# Fitting a nanobody to ribonuclease VapC29

How can one binder satisfy oily side chains and exposed negative charges at the same time? That is the problem posed by this site on the ribonuclease VapC29 from Mycobacteriaceae, where leucines, valines and a phenylalanine lie near acidic residues. The first group favors being covered, while the second needs water or polar partners.

The target sequence: MTVLLDANVLIALVVAEHVHHDAAADWLMASDTGFATCPMTQGSLVRFLVRSGQSAAAARDVVSAVQCTSRHEFWPDALSFAGVEVAGVVGHRQVTDAYLAQLARSHDGQLATLDSGLAHLHGDVAVLIPTTT

The starting nanobody, 118 residues long: QVQLVESGGGLVQPGGSLRLSCVDSRSSRRIDRDNWYRQAPGKERELVAALGLFGLPSYADSVKGRFTISRDNAKNTVYLQMRDLKPEDTAVYYCNLRDSARRGDNPWGQGTQVTVSS

The predicted pose of the binder on its target:
């Protein structure tokens, strides 16, 4: 079962000094399960890296490195928002989460997250990455 | 057992360049972070450069723009390319590779001496 990485998980894996890097890396390396990225999560990664002082070319090279990983699958944004399940979505910040959860459902996969609220709202598809207490 | 071999140190003049190498003789697919540290006489060991799981480097402010970390997975080797070396870069340089399967068991090598002196 392939797992879509939400943007924060992807960033945590990429940034070696991230507070959750070790937890995300340990979780990813604990199995041989494939992982997915999509245009929204890749875009979030690029925006984060550029905001953090990386050139756009360097950020793009990071996306290429992620995609060259043998376990990686690319999932295009093939869903209309008209088909996204929005039950329990009450704030604008939850809209992207709902889309990513629906994308994972359409692939018979899961959505990996560091956010306990996301994991609770989308409990049918979300996997919460364990961090320390 | 893990065998880390650092090499490439030496004596250089200010403005010079060196490339350090770190070879791990054990083949491991579980390395998730490559680190270079240095320790100057009478100072604590400090992180100089790190390379994350997907190849994004990070650097201490004192070496940004002058040092470059890289990895050659085919050779199981991590490099630290040092340019525009300054006397304050004088230290023993160590690599440390995080193995996610052996957390808390990340041994140090012997290090390689870098001396920058006119």
């Amino acid at each position: 079962m392939t797992v879509l990485l939400d943007a924060n998980v992807l960033i945590a894996l990429v940034v070696a000094e991230h507070v959750h890097h070790d937890a995300a890396a340990d979780w990813l390396m604990a199995s041989d399960t494939g992982f997915a990225t999509c245009p929204m999560t890749q875009g979030s990664l690029v925006r984060f890296l550029v905001r953090s002082g990386q050139s756009a070319a360097a950020a793009r090279d990071v996306v290429s490195a992620v995609q060259c990983t043998s376990r990686h699958e690319f999932w295009p944004d093939a869903l209309s928002f008209a088909g996204v399940e929005v039950a329990g979505v009450v704030g604008h910040r939850q809209v992207t989460d709902a889309y990513l959860a629906q994308l994972a459902r359409s692939h018979d996969g899961q959505l990996a997250t560091l956010d306990s609220g996301l994991a609770h709202l989308h409990g049918d598809v979300a996997v919460l990455i364990p961090t320390t207490t | 057992q893990v065998q880390l071999v650092e090499s490439g140190g030496g004596l250089v003049q200010p403005g010079g360049s060196l490339r350090l190498s770190c070879v791990d003789s054990r083949s491991s697919r579980r390395i998730d972070r490559d680190n270079w540290y240095r320790q100057a006489p009478g100072k604590e060991r400090e992180l100089v450069a790190a390379l994350g799981l997907f190849g994004l480097p990070s650097y201490a402010d004192s070496v940004k723009g002058r040092f470059t970390i890289s990895r050659d997975n085919a050779k199981n080797t991590v490099y630290l390319q040092m340019r525009d070396l300054k006397p304050e870069d004088t230290a023993v340089y160590y690599c440390n590779l995080r193995d996610s399967a052996r957390r808390g068991d990340n041994p140090w090598g012997q290090g390689t001496q870098v001396t920058v002196s006119s």

All structures and outcomes here come from prediction, with no binding measured. Numbering is sequential along each chain and follows no antibody scheme. Every substitution is made in the nanobody, and each round is compared with the parent, the best design so far.

## Round 1: F54I

Q: The nanobody's F54, in CDR2, rests against target L13, V14, F35 and V66. Can isoleucine do the same job?

A: The swap is expected to hurt, and the variant has no reliable placement on the target. Isoleucine is also hydrophobic, but probably lacks the reach and flat face to cover this patch.

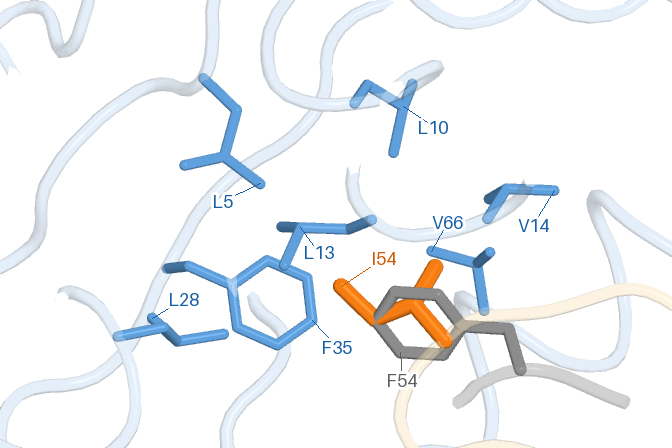
F54I near target L13, V14, F35 and V66, with the old side chain gray, the new one orange and target residues blue. Only one of the repeated predictions is pictured each time, with dashes for its possible hydrogen bonds; the text goes by what most predictions agree on, which may be fewer bonds.

## Round 2: S28D/L56F

Q: S28 in CDR1 has no lasting target contact, while L56 in CDR2 touches target V14, V15 and V62. What do aspartate and phenylalanine bring?

A: Together they are expected to help, and this becomes the parent. F56 meets target V14, L49, Q54 and V62, and binder L53 gains contact with target L13. D28 stays clear of the interface, so the larger ring is the likelier cause, though it is not tested alone.

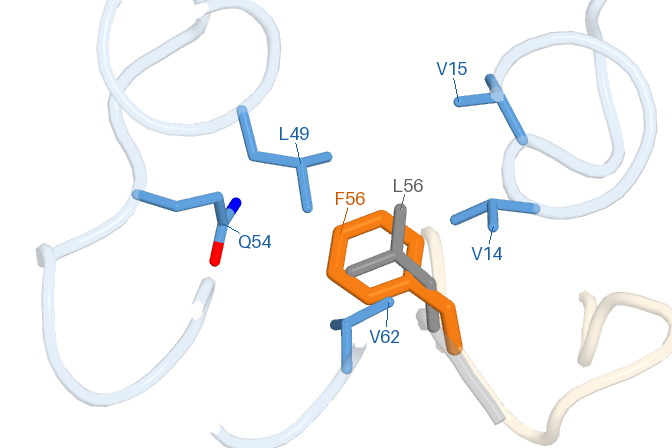
L56F beside target V14, V15, L49, Q54 and V62.

## Round 3: P57G/S58T/G104D/D105P

Q: In CDR2, S58 now only grazes target E17. Its neighbor P57 makes no consistent contact, nor do G104 and D105 in CDR3. What happens when all four change?

A: The set is expected to help and is carried forward. T58 hydrogen-bonds to target E17, and binder F56 adds target V15, while the other new residues remain out of contact. The loop may sit more comfortably, but no single substitution can claim the gain.

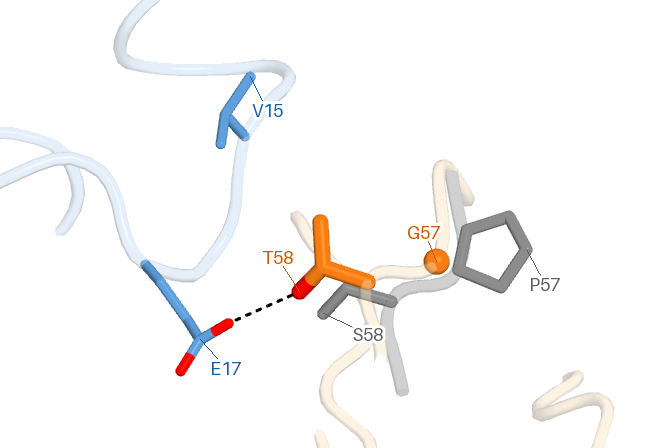
S58T and P57G near target V15 and E17.

## Round 4: T58G

Q: T58 hydrogen-bonds to target E17. What if its side chain is removed?

A: That is expected to hurt badly, leaving no dependable binding geometry. Glycine has no hydroxyl to offer the carboxylate, and next to binder G57 it may also make the loop too flexible.

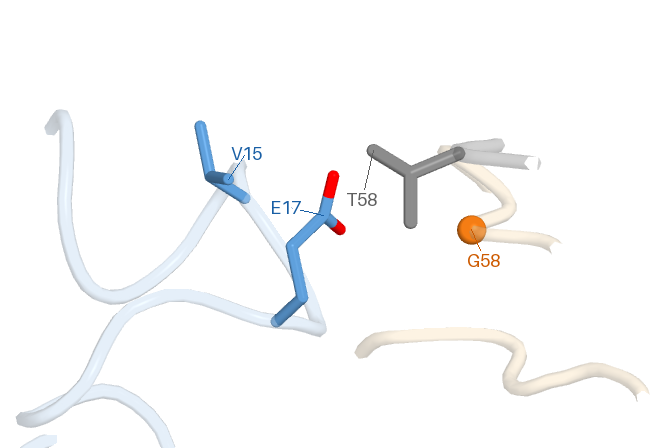
T58G near target V15 and E17.

## Round 5: D32R

Q: Binder D32 in CDR1 touches target A25 and makes a backbone hydrogen bond with target H21, but sits near the like charges of target D22 and D26. What does reversing its charge do?

A: Arginine is expected to hurt severely, and no convincing complex emerges. Despite the complementary charge, it may be too long for a spot that binder R33 and R98 already serve.

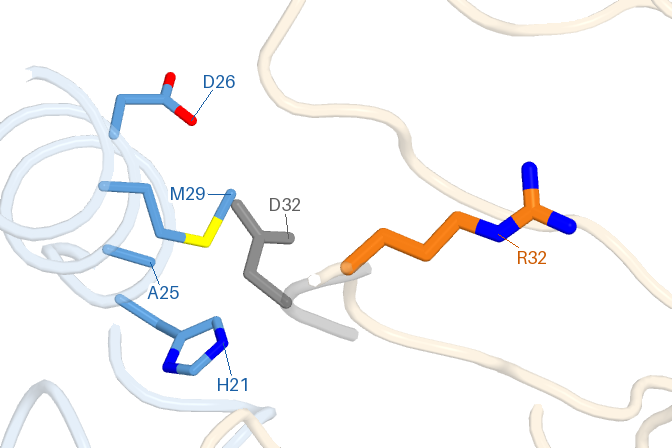
Binder D32R beside target H21, A25, D26 and M29.

## Round 6: R30F/L51G/L53P/R98K

Q: R30 in CDR1 touches target M29 and hydrogen-bonds to its backbone. In CDR2, L51 brushes target A16, while L53 lies against target L13 and uses its backbone to bond with L13 and H21. R98 in CDR3 forms salt bridges with target D22 and D26. How does replacing them all fare?

A: It is expected to hurt greatly, with the nanobody's position left uncertain. Proline at 53 is one suspect, since it has no backbone NH to donate, but the effects cannot be separated.

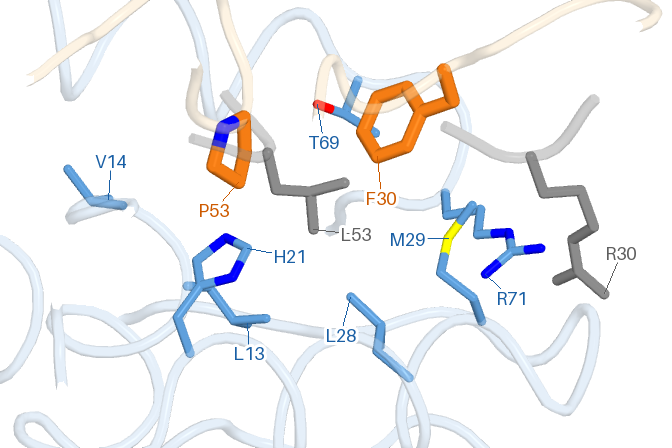
R30F and L53P, with the variant laid onto the parent's pose, near target L13, H21, M29 and R71.

## Round 7: L53V/F56P

Q: L53 makes backbone bonds with target L13 and H21, and F56 covers target V14, V15, L49, Q54 and V62. Will smaller nonpolar residues serve?

A: The pair is expected to hurt a great deal, and the model cannot settle on a pose. Both offer less surface, and either could distort the CDR2 backbone.

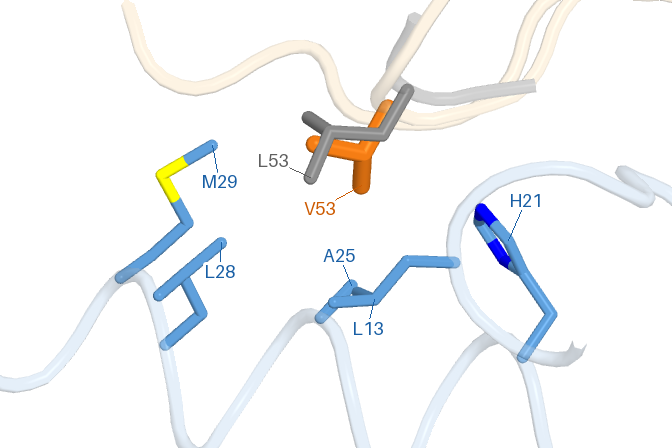
L53V near target L13, H21, A25, L28 and M29.

## Round 8: D32N

Q: Binder D32 still lies against target A25, close to the acidic D22 and D26. How does its neutral amide counterpart behave?

A: Asparagine is expected to help, giving a new parent. N32 keeps the contact with target A25 and hydrogen-bonds to target D26. Binder S100 also bonds to D26, while binder L53 and F54 reach target M29 and T69, respectively. The likely benefit is that repulsion gives way to a hydrogen bond with almost no change in size.

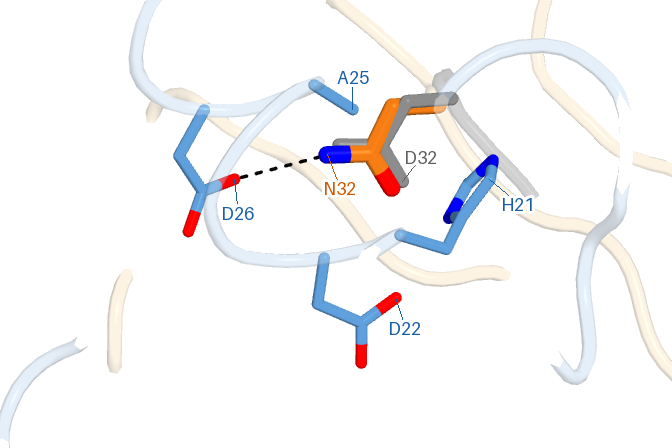
Binder D32N beside target H21, D22, A25 and D26.

## Round 9: G52R

Q: G52 in CDR2 lightly touches target L13, V14, A16 and H21. What does an arginine do here?

A: It is expected to hurt heavily, and no trustworthy placement remains. The backbone runs close to the target here, probably leaving no room for a large side chain.

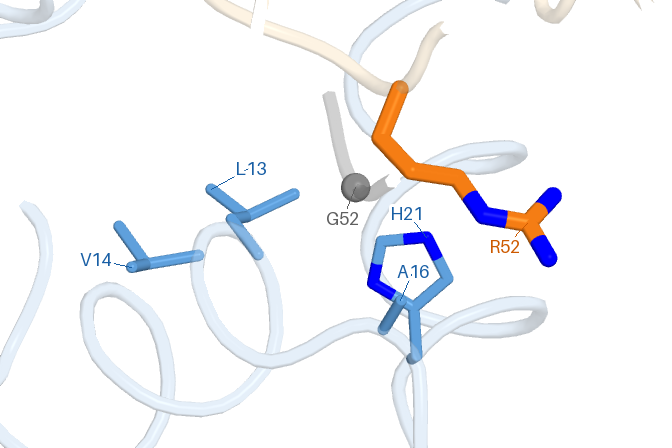
G52R among target L13, V14, A16 and H21.

## Round 10: R98Y/S100A

Q: In CDR3, R98 pairs with target D22 and D26, while S100 hydrogen-bonds to D26 and touches target M29. What follows from tyrosine and alanine?

A: These are expected to hurt considerably. Y98 still touches target D22 but forms no salt bridge, A100 only skims target D26, and binder L53 loses target M29. Depriving the aspartates of polar partners plausibly explains the drop.

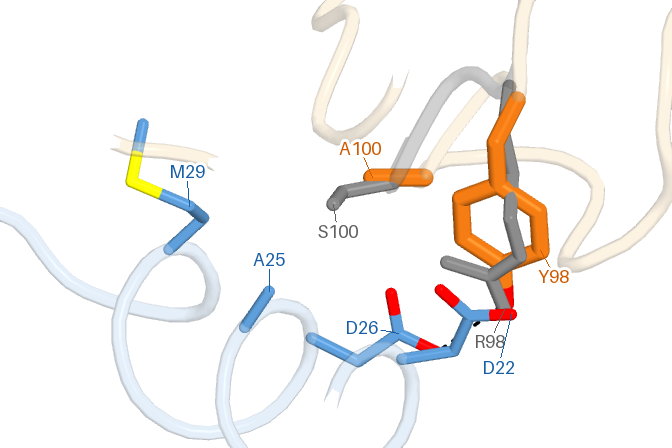
R98Y and S100A near target D22, A25, D26 and M29.

## Round 11: N32K

Q: N32 touches target A25 and hydrogen-bonds to target D26. How does lysine compare?

A: It is expected to hurt sharply. K32 does form a salt bridge with target D26 and touches D22 and A25, but binder R98 loses its bridge to D22, and binder L53 loses target M29. As with arginine, a long cation seems to crowd its neighbors.

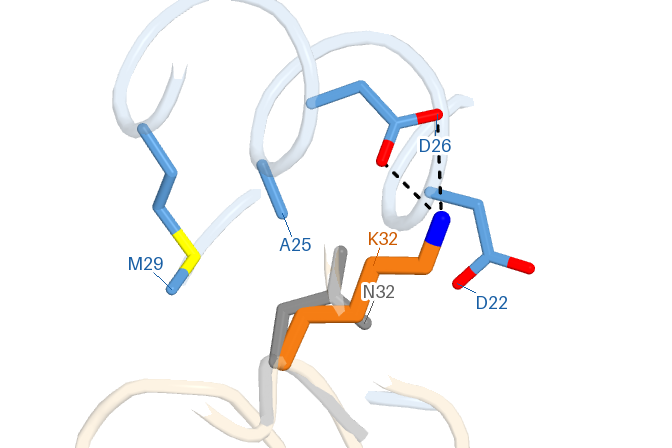
N32K beside target D22, A25, D26 and M29.

## Round 12: F54H/Y59N

Q: F54 covers target L13, V14, F35, V66 and T69, while Y59 in CDR2 is in faint contact with target E17. What about smaller, more polar residues?

A: The combination is expected to hurt badly and yields no credible pose. Histidine probably suits the oily patch poorly, although Y59N may contribute.

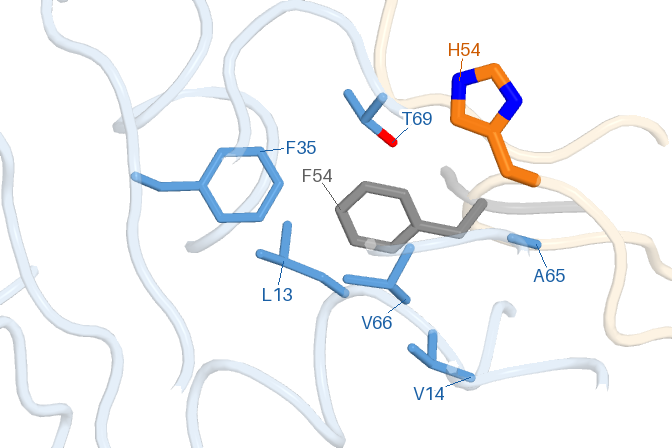
F54H near target L13, V14, F35, V66 and T69.

## Round 13: L51F

Q: L51 just brushes target A16. What does a ring change?

A: Phenylalanine is expected to hurt. It gets no firmer hold on target A16, binder L53 loses its side-chain contact with target L13 and its bond to H21, and binder R30 loses a salt bridge to target D32. The added bulk may shift the loops.

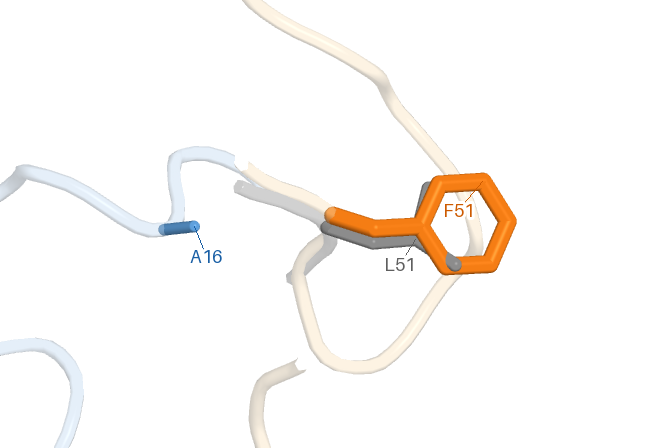
L51F beside target A16.

## Round 14: N32I/G52Y/F56W/S100I

Q: N32 and S100 hydrogen-bond to target D26, G52 skims the target around A16, and F56 covers the patch around target V62. How do bulkier, more hydrophobic residues fare?

A: They are expected to hurt severely. I32 and I100 touch target M29 but cannot hydrogen-bond to D26 through their side chains. Y52 meets target A16, binder R33 stops resting against target A16 and H21, and W56 only grazes target V14, V62 and A65. The extra bulk seems to displace existing contacts, with the blame impossible to assign.

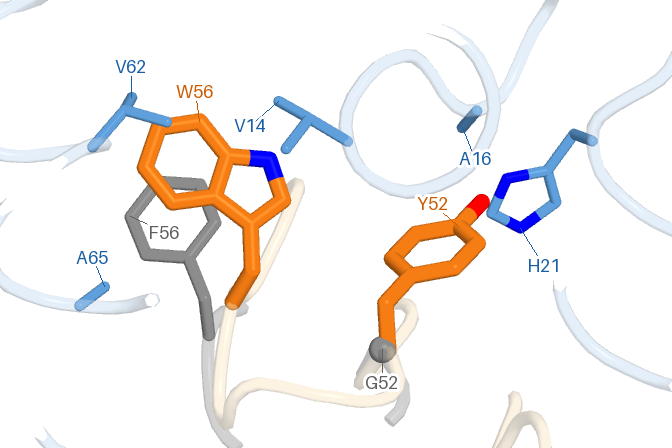
F56W and G52Y, with the old binder laid onto the new pose, near target V14, A16, H21, V62 and A65.

## Round 15: R30S/R33K/L51H/S100P

Q: In CDR1, R30 bonds to target D32 and the M29 backbone, and R33 to target D22 and the A16 backbone. L51 brushes target A16, and S100 bonds to target D26. What if they change together?

A: This is expected to hurt greatly, with no well-defined complex predicted. Several polar links are disturbed at once, so the cause stays unresolved.

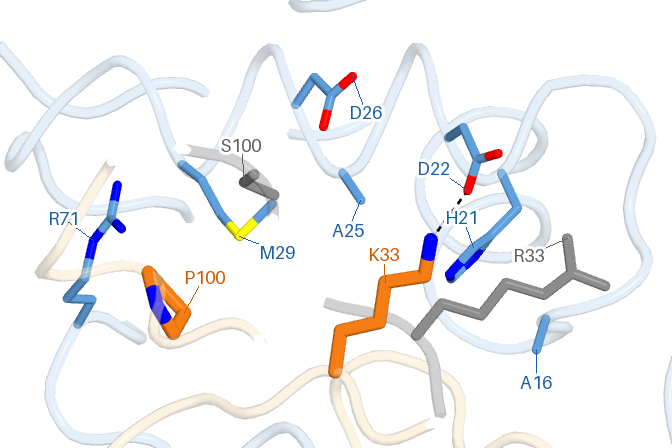
R33K and S100P near target A16, H21, D22, D26 and M29.

## Round 16: Y59S/R98Y

Q: Y59 grazes target E17, and R98 pairs with target D22 and D26. What is the effect of serine and tyrosine?

A: They are expected to hurt. S59 has no lasting contact, Y98 touches target D22 without a salt bridge, and binder S100 loses target M29. The missing charge is a likely cause. The drop is smaller than in round 10, perhaps because S100 keeps its hydroxyl.

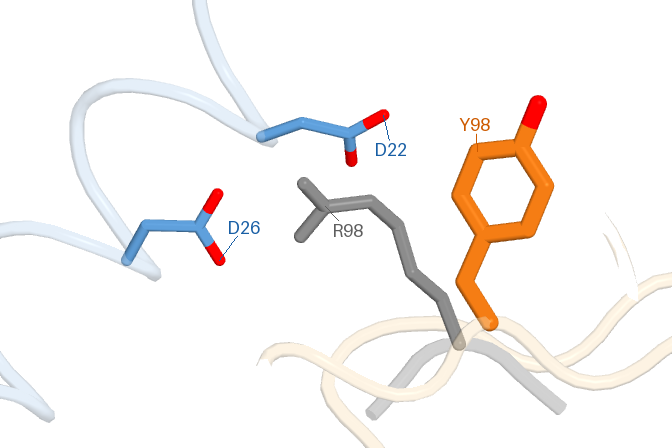
R98Y beside target D22 and D26.

## Round 17: R30K

Q: R30 bonds to target D32 and the M29 backbone, close to the like charge of target R71. Is lysine equivalent?

A: It is expected to make little difference, and the parent stays. K30 still touches target M29 but lacks both polar links, and binder L53 loses M29. Those links may matter little, or their loss may be offset by less repulsion from target R71.

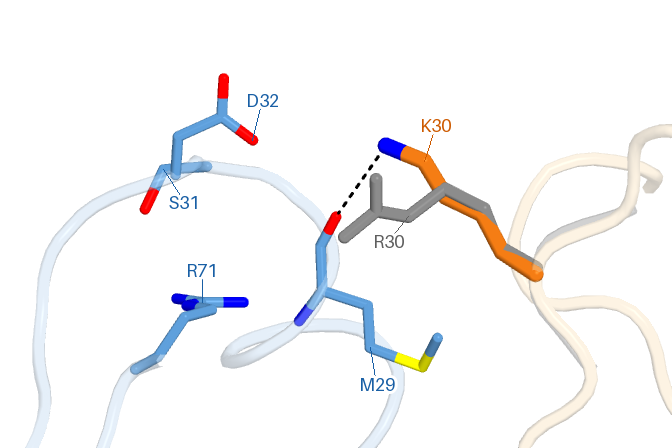
R30K near target M29, S31, D32 and R71.

## Round 18: A50M

Q: A50 in CDR2 lightly touches target A16. What does a longer side chain do?

A: Methionine is expected to hurt. M50 reaches target A16 and E17, but binder framework residue L47 loses E17, and binder L53 loses its bond to target H21. The new contacts appear to come at the expense of more useful ones.

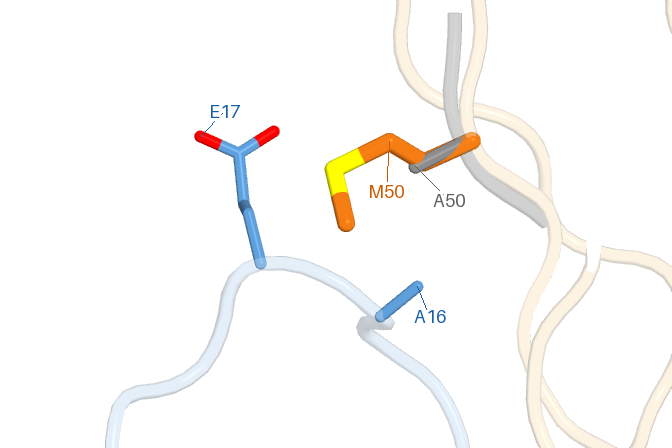
A50M beside target A16 and E17.

## The resulting design

The best design is the parent from round 8, carrying S28D/D32N/L56F/P57G/S58T/G104D/D105P. It is predicted to be far better than the start, with a confidently modelled interface.

Its sequence: QVQLVESGGGLVQPGGSLRLSCVDSRSDRRINRDNWYRQAPGKERELVAALGLFGFGTYADSVKGRFTISRDNAKNTVYLQMRDLKPEDTAVYYCNLRDSARRDPNPWGQGTQVTVSS

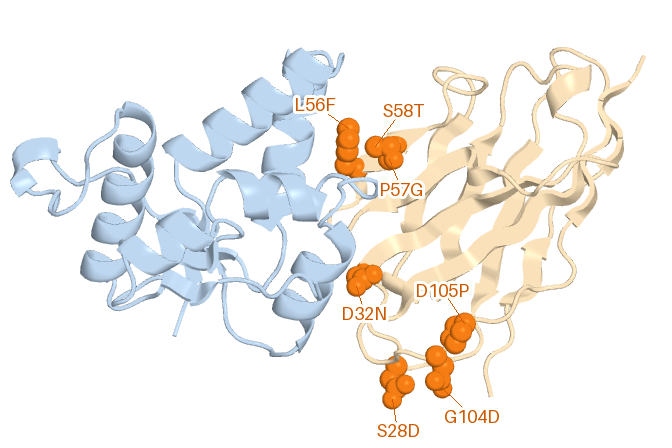
The whole final complex, with the target pale blue, the binder pale orange and side chains that differ from the start as orange spheres.

## What this target wants from a binder

On the hydrophobic side, the predictions favor phenylalanine at binder position 54, against target L13, V14, F35 and V66, and at 56, against target V14, V15, L49 and V62. Binder L53 adds backbone hydrogen bonds to target L13 and H21. Nearby, they favor keeping the binder's A50, L51 and G52, since every enlargement tried there is expected to hurt.

On the acidic side, they favor the binder's R33 and R98 for salt bridges, N32 and S100 as compact partners for target D26, and a hydroxyl at 58 for target E17. Binder position 30 accepts either arginine or lysine.

The predictions argue against charge of either sign at binder position 32, glycine at 58, and changes that shrink the aromatic contacts or strip polar partners from the target's aspartates. A new contact, even a salt bridge, is unlikely to pay if it dislodges its neighbors.